# Designing an antibody Fv against a bacterial peroxiredoxin C-terminal domain-containing protein

The target was a bacterial peroxiredoxin C-terminal domain-containing protein: MALPKGKTVTLTGIVIPADWNDRQEVIVAALATADEKEYRICMTKKGKELLSALQREVEATGVLDQDEKGRNVITVRRYIVK

The starting Fv, with heavy (H:) and light (L:) chains each numbered sequentially: VH: QVQLQESGPGLVKPSETLSLTCTVSGFSLSEQIWHWVRQAPGKGLEWLGVILPNGLKYYNTPFTSRLTISVDTSKNQFSLKLSSVTAADTAVYYCAREEDDDEDHWGQGTLVTVSS VL: EIVLTQSPDFQSVTPKEKVTITCRASQSVIKVLHWYQQKPDQSPKLLIKHASTLESGIPSRFSGSGSGTDFTLTINSLEAEDAATYYCQQEMQLPITFGQGTKLEIK

Predicted structure:
């Protein structure tokens, strides 16, 4: 069951790379949850901080959306690294 | 209250290195996200790069070979070095602190002219 | 890289008129788009974050709208002090990018 867009949610998952630049630096991270969904993380302040948490389990609270390609996107308001 | 002040030489010769320092009061650099942005005279804003609290740095693509951003937490200073400058690097340089819910804080900017 | 294209580049406007500035993104930024105002010889000042949220202290004549790729900044009744250059900025992904700017002048 898909989560409602625009709703504040709390998700737990592993932070993984989602996009890279030509120098192979990670420029977008995603939260990979246990139900095998990926939530791309917007590169706001909290999102940039999560670039330092790759491979870590994180509980993130934020606003859920989808981009025009139908990919899940979260704008993180706060998080806890486990 | 946060205050940011850019400082450095106003004139730099071509092929040399442009060095700027942003002095910060009111907050520790180790806990915040900091950007450098520049603006050539009469032109738009150009993002140069960012440093994250853990020391990770990201540079805009055109600057990856010439730009170095660094932090000295003991002096509460955030620095920029741009090597091999040309006249195209003439600009006002801004440092800025990123905020979650409050207005971002920008320095006043400092003009650097690259000329013989 | 996400390119932001503003329209118009320049606009000469009469006080008290409504002004509309647009920003188009080359790919979706959802609502992670911000508007800055820059007056001559000053640092940029944040007006609107996340497409539509007015920053504290910004007059209510300013508003923003849009999502995805098409965004609008509106000044409902232009004041003389609103003569400035306006930039959109995206934070969906790195690198951070700005629009080329829209300069407003008073007739």
């Amino acid at each position: 069951m898909a989560l409602p867009k625009g709703k504040t949610v709390t998700l737990t998952g592993i932070v993984i790379p989602a996009d890279w630049n030509d120098r192979q630096e990670v420029i977008v991270a995603a939260l990979a949850t246990a139900d095998e969904k990926e939530y791309r993380i917007c590169m706001t302040k909290k999102g940039k901080e999560l670039l330092s948490a790759l491979q870590r389990e994180v509980e993130a609270t934020g606003v859920l959306d989808q981009d025009e390609k139908g990919r899940n996107v979260i704008t993180v308001r706060r998080y806890i690294v486990k | 209250q946060v205050q940011l002040q850019e400082s450095g030489p106003g004139l730099v010769k071509p092929s040399e290195t442009l060095s700027l320092t942003c002095t910060v009061s009111g907050f520790s650099l180790s806990e915040q996200i900091w950007h450098w942005v520049r603006q050539a005279p009469g032109k738009g804003l150009e993002w140069l790069g960012v440093i994250l609290p853990n020391g990770l740095k990201y540079y805009n693509t055109p600057f990856t070979s010439r730009l170095t951003i660094s932090v000295d937490t003991s002096k509460n200073q955030f620095s920029l070095k741009l090597s091999s400058v040309t006249a195209a690097d003439t600009a006002v340089y801004y440092c800025a602190r990123e905020e979650d819910d409050d207005e971002d804080h920008w320095g006043q900017g400092t003009l650097v002219t690259v000329s013989s | 890289e996400i390119v932001l294209t503003q329209s118009p580049d320049f606009q000469s406007v009469t006080p008290k008129e409504k002004v509309t500035i647009t920003c188009r993104a080359s790919q979706s930024v959802i609502k992670v788009l911000h508007w800055y105002q820059q007056k001559p010889d000053q640092s940029p000042k944040l007006l609107i974050k996340h497409a539509s949220t007015l920053e504290s202290g910004i007059p209510s004549r300013f508003s923003g709208s849009g999502s995805g790729t098409d965004f609008t900044l509106t000044i409902n009744s232009l004041e003389a002090e609103d003569a400035a250059t306006y930039y959109c900025q995206q934070e969906m992904q790195l690198p951070i990018t700005f629009g080329q700017g829209t300069k407003l002048e008073i007739k």

All structures and outcomes described here were predicted by a model, not measured in experiments.

## Variant 1: H:Asn54Leu/L:Met92Ala

Variant H:Asn54Leu/L:Met92Ala showed a predicted loss in affinity. H:Asn54 had hydrogen-bonded to target Ser52, whereas leucine found no lasting partner. L:Met92 had rested against target Cys42 and Val73 and shared a backbone hydrogen bond with Met43; alanine only grazed Met43. Either loss could have mattered, and the starting design remained the current lead.

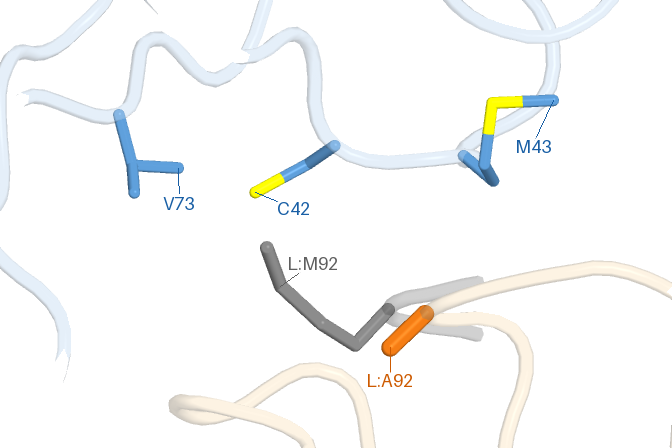
L:Met92Ala is shown with the old side chain gray, the new one orange, and target Cys42, Met43 and Val73 blue. Here and below, any dashes link polar atoms that lie close in one sampled model; some don't hold up in repeat predictions, and the text doesn't count them.

## Variant 2: L:Glu91Leu

Within the binder, the L:Glu91Leu change decreased predicted affinity. Leucine kept the backbone hydrogen bond to target Met43 but could not replace glutamate's salt bridge to Lys48. Because this change was made alone, it suggested that the charge pair was valuable.

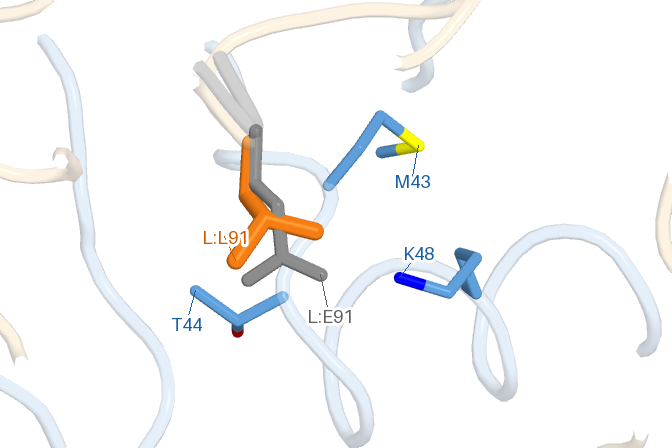
L:Glu91Leu is shown beside target Met43, Thr44 and Lys48.

## Variant 3: H:Leu52Phe/H:Leu56Arg

Per the model, H:Leu52Phe/H:Leu56Arg severely impaired recognition of the target. H:Phe52 lay against target Lys48, as leucine had, while H:Arg56 turned a glancing contact into a hydrogen bond to the Leu51 backbone. Other contacts formed nearby, but H:Tyr58 lost its hydrogen bond to the target's Val26 backbone. The bulkier side chains may have disturbed their loop's fit.

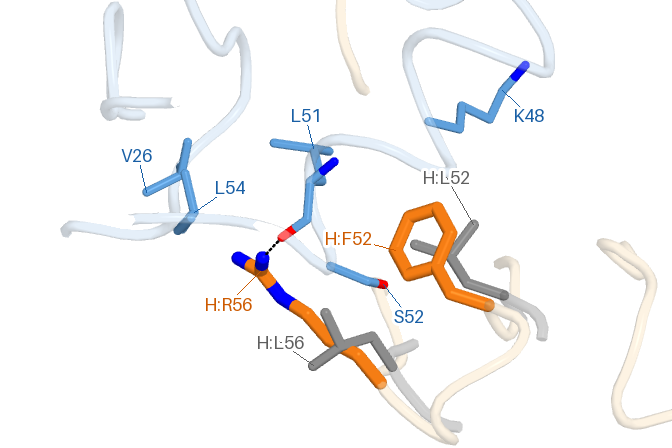
H:Leu52Phe/H:Leu56Arg is shown with target Val26, Lys48, Leu51 and Ser52.

## Variant 4: L:Met92Trp

Modelled against the target, variant L:Met92Trp lost affinity. Tryptophan retained methionine's contacts with target Cys42 and Val73 and also reached Arg40, but the backbone hydrogen bond to Met43 disappeared. Accommodating the large indole ring may have pulled the two backbones out of alignment.

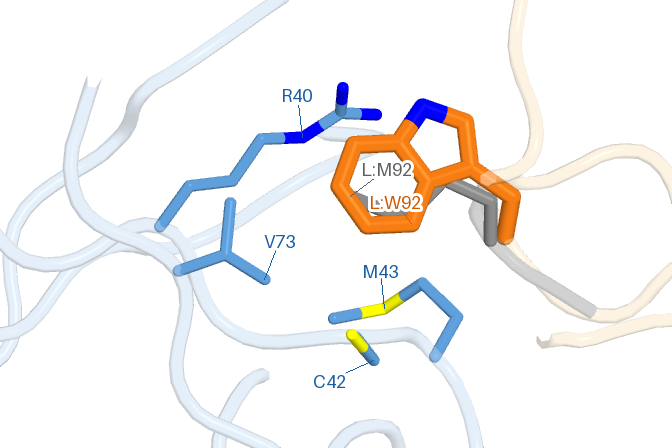
L:Met92Trp is shown among target Arg40, Cys42, Met43 and Val73.

## Variant 5: H:Glu98Leu/L:Glu91Ile

The H:Glu98Leu/L:Glu91Ile changes greatly decreased the binder's computed affinity. Both glutamates had formed salt bridges with target Lys48. These vanished along with their hydrogen bonds to the Lys45 and Met43 backbones, leaving H:Leu98 without a stable contact and L:Ile91 against Thr44. H:Asp100 also lost its salt bridge to target Lys46. Nonpolar side chains apparently suited this lysine-rich helix poorly.

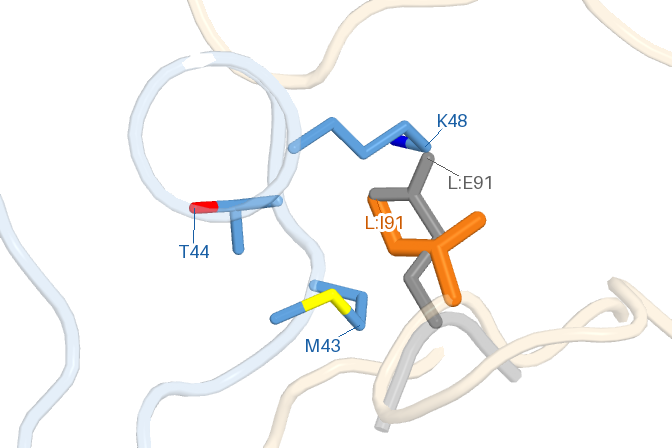
L:Glu91Ile is shown near target Met43, Thr44 and Lys48.

## Variant 6: L:Met92Tyr/L:Ile96Leu

Per the model, L:Met92Tyr/L:Ile96Leu probably enhanced recognition of the target. Tyrosine covered target Cys42 and Val73 and, unlike tryptophan, preserved the backbone bond to Met43. L:Leu96 gave up a faint contact with target Lys48, and L:Glu91 gained a backbone hydrogen bond to Thr44. Better backbone pairing may explain the result, although neither change could be credited alone. This variant became the current lead.

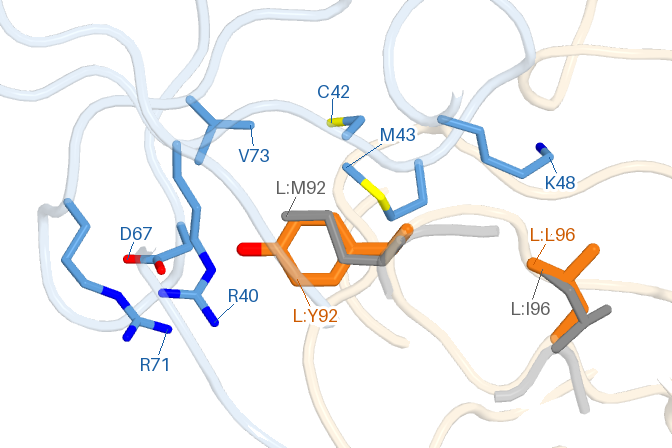
L:Met92Tyr/L:Ile96Leu is shown with target Cys42, Met43, Lys48 and Val73.

## Variant 7: H:Tyr58Val/L:Val32Trp

Variant H:Tyr58Val/L:Val32Trp showed a large predicted loss in affinity. H:Val58 touched target Ile27 but lacked tyrosine's hydrogen bond to the Val26 backbone and its contact with Leu51. L:Trp32 reached beyond target Cys42 to Thr44 and Thr75, hydrogen-bonding to the latter, while L:Glu91 lost its bond to Thr44. The added contacts seemingly could not make up for those lost.

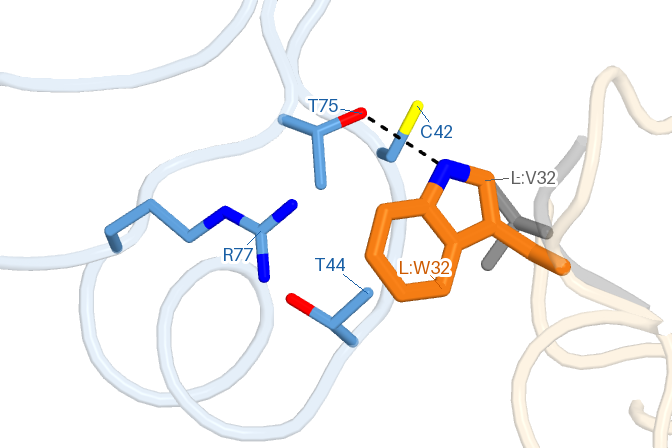
L:Val32Trp is shown beside target Cys42, Thr44 and Thr75.

## Variant 8: L:Ile30Val

Within the binder, the L:Ile30Val change increased predicted affinity. Valine, one carbon smaller, stayed against target Asp65 and Val73 but no longer met Asp67 in this structure. The contacts did not readily explain the gain. The change was carried into the current lead.

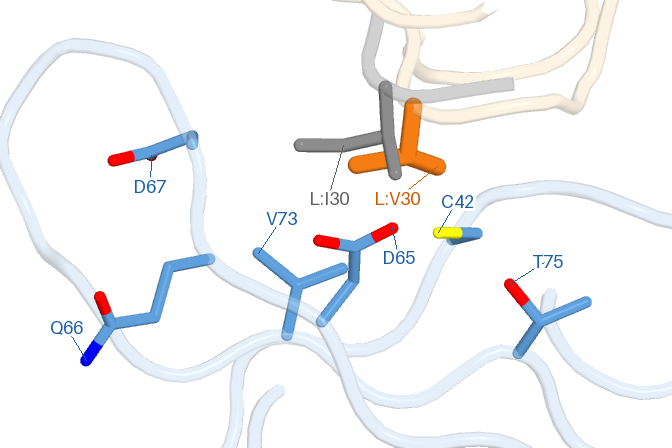
L:Ile30Val is shown with target Asp65, Asp67 and Val73.

## Variant 9: H:Asn54Asp/L:Glu91Thr

According to the model, H:Asn54Asp/L:Glu91Thr strongly impaired recognition. H:Asp54 still hydrogen-bonded to target Ser52, though it no longer packed against it. L:Thr91 kept the backbone bonds to target Met43 and Thr44 but lost the Lys48 salt bridge, and the bridge from H:Asp100 to Lys46 also broke. Backbone pairing apparently could not substitute for charge pairing, although the new aspartate may have contributed to the loss.

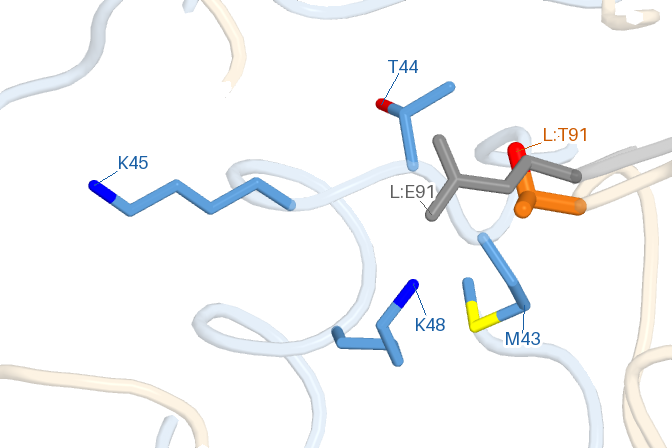
L:Glu91Thr is shown near target Met43, Thr44, Lys45 and Lys48.

## Variant 10: H:Asp100Ile/L:Tyr92Phe

Modelled against the target, variant H:Asp100Ile/L:Tyr92Phe lost affinity. In the current lead, H:Asp100 formed salt bridges with target Lys45 and Lys46; isoleucine merely leaned on Lys45. L:Phe92 reproduced tyrosine's contacts with target Cys42, Met43 and Val73. The missing charge was therefore the likelier cause, though a role for the tyrosine hydroxyl was not excluded.

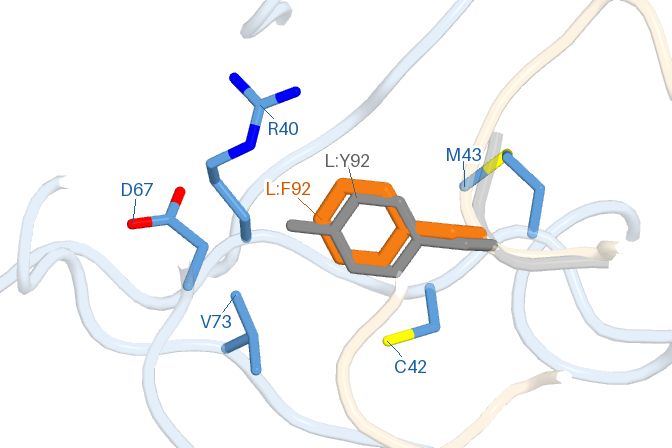
L:Tyr92Phe is shown among target Cys42, Met43 and Val73.

## Variant 11: H:Asn54Glu/L:Glu91Ile

The H:Asn54Glu/L:Glu91Ile changes sharply decreased the binder's expected affinity. The longer H:Glu54 only brushed target Ser52, without asparagine's hydrogen bond. L:Ile91 kept the backbone bond to target Met43 but lost both the bond to Thr44 and the Lys48 salt bridge. The binder shifted on the target and L:Leu94 left Ile27, suggesting that the lost polar contacts had helped position it.

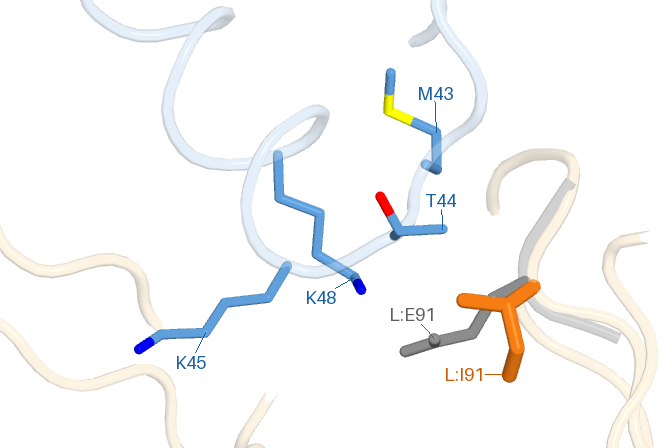
L:Glu91Ile is shown with target Met43, Thr44, Lys45 and Lys48.

## Variant 12: H:Leu56Thr

Per the model, H:Leu56Thr probably left recognition of the target intact. Leucine had only skimmed target Leu51 and Ser52, and threonine made no persistent contact, so little seemed to be at stake. A hydrogen bond appeared between L:Gln93 and target Arg40 without evident benefit. The current lead kept H:Leu56.

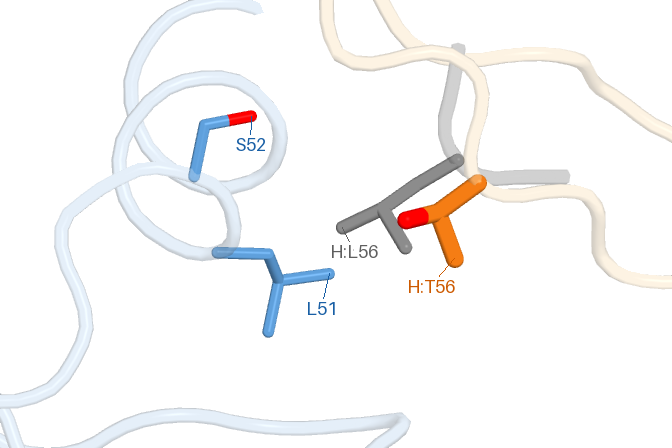
H:Leu56Thr is shown beside target Leu51 and Ser52.

## Variant 13: L:Glu91Arg/L:Tyr92Ile

Variant L:Glu91Arg/L:Tyr92Ile showed a large loss in computed affinity. Arginine placed a positive charge near target Lys48, presumably turning attraction into repulsion. L:Ile92 still touched target Cys42 but no longer reached Val73. Both residues kept their backbone bonds to Met43, which pointed toward the side chains as the source of the loss.

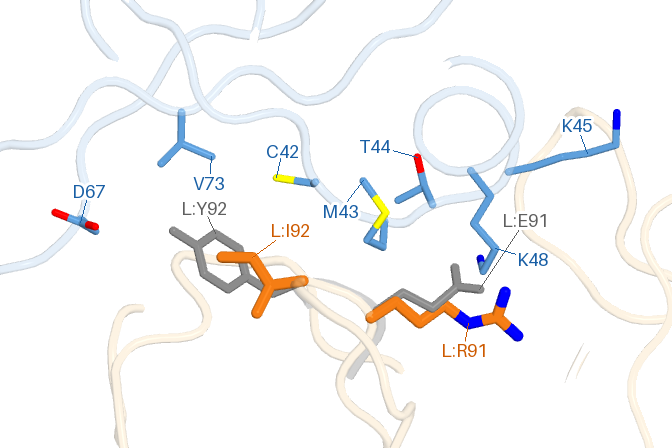
L:Glu91Arg/L:Tyr92Ile is shown with target Cys42, Met43, Lys48 and Val73.

## Variant 14: H:Trp34Leu/H:Glu98Asp

Within the binder, the H:Trp34Leu/H:Glu98Asp changes increased predicted affinity. The shorter H:Asp98 gave up a hydrogen bond to the target's Lys45 backbone but stayed against that residue and kept the Lys48 salt bridge. Neither residue at H:34 steadily touched the target, although neighboring H:His35 now met Lys48. Local repacking may have helped, but the two effects could not be separated. Both changes entered the current lead.

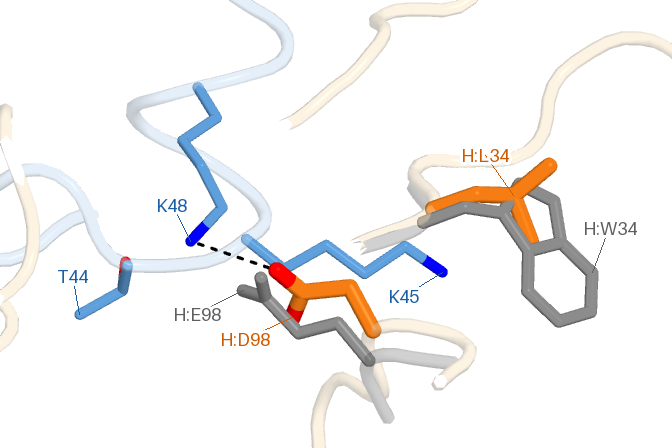
H:Trp34Leu/H:Glu98Asp is shown with target Thr44, Lys45 and Lys48.

## Variant 15: H:Glu99Asp/L:Glu91Leu

Per the model, H:Glu99Asp/L:Glu91Leu probably impaired recognition of the target. Either acid at H:99 made only marginal contact with target Lys45. L:Leu91 retained just the backbone bond to target Met43, losing the Thr44 bond and the Lys48 salt bridge. Since L:Glu91Leu had been unfavorable alone, it was the likelier cause, and the current lead stayed unchanged.

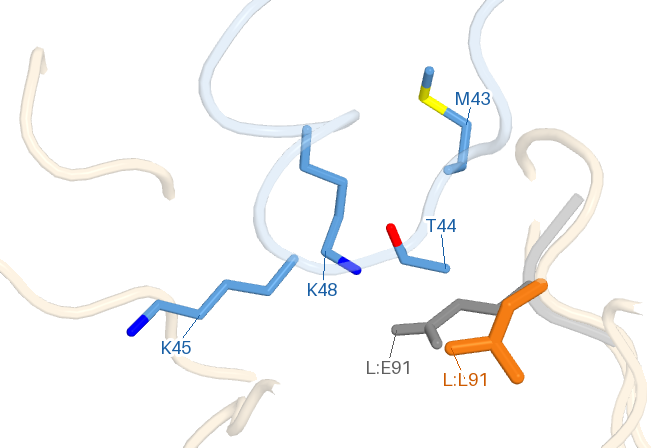
L:Glu91Leu is shown near target Met43, Thr44, Lys45 and Lys48.

## The final design

Variant 14 was the best overall, carrying H:Trp34Leu/H:Glu98Asp/L:Ile30Val/L:Met92Tyr/L:Ile96Leu. It was predicted to bind far better than the starting design, with a confidently modelled interface.

Its sequence: VH: QVQLQESGPGLVKPSETLSLTCTVSGFSLSEQILHWVRQAPGKGLEWLGVILPNGLKYYNTPFTSRLTISVDTSKNQFSLKLSSVTAADTAVYYCARDEDDDEDHWGQGTLVTVSS VL: EIVLTQSPDFQSVTPKEKVTITCRASQSVVKVLHWYQQKPDQSPKLLIKHASTLESGIPSRFSGSGSGTDFTLTINSLEAEDAATYYCQQEYQLPLTFGQGTKLEIK

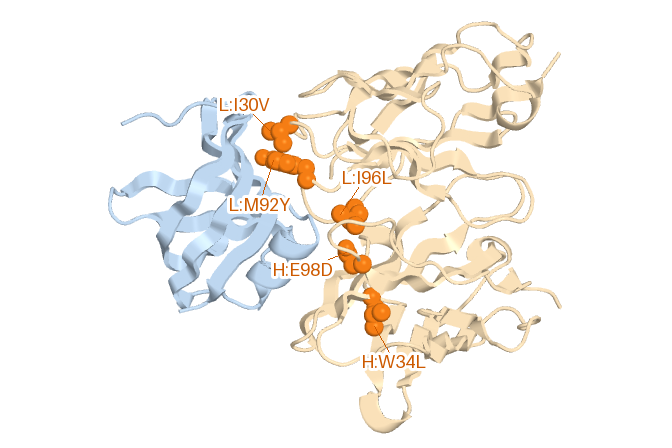
The final complex is shown with the target pale blue, the binder pale orange, and side chains that differ from the start as orange spheres.

## What this target wants from a binder

The predictions favored acidic side chains facing the target's lysine-rich helix: L:Glu91 and H:Asp98 paired with Lys48, and H:Asp100 with Lys46. Every variant that removed one of these charges fared worse, although only L:91 was tested alone.

They also favored backbone pairing of L:91 and L:92 with target Met43 and Thr44. At L:92, the preferred side chain covered target Cys42 and Val73 without breaking that pairing, as tyrosine did alongside L:Leu96. Valine was preferred to isoleucine at L:30, beside target Asp65 and Val73. The best design also retained H:Asn54 bonded to target Ser52, H:Tyr58 bonded to the Val26 backbone, and nonpolar L:Leu94 against Ile27, though none was tested in isolation. Peripheral H:56 tolerated threonine.

The predictions disfavored neutral or positive replacements for the acids near target Lys48, tryptophan at L:92, and changes that added contacts at the expense of the backbone bonds to target Val26, Met43 or Thr44.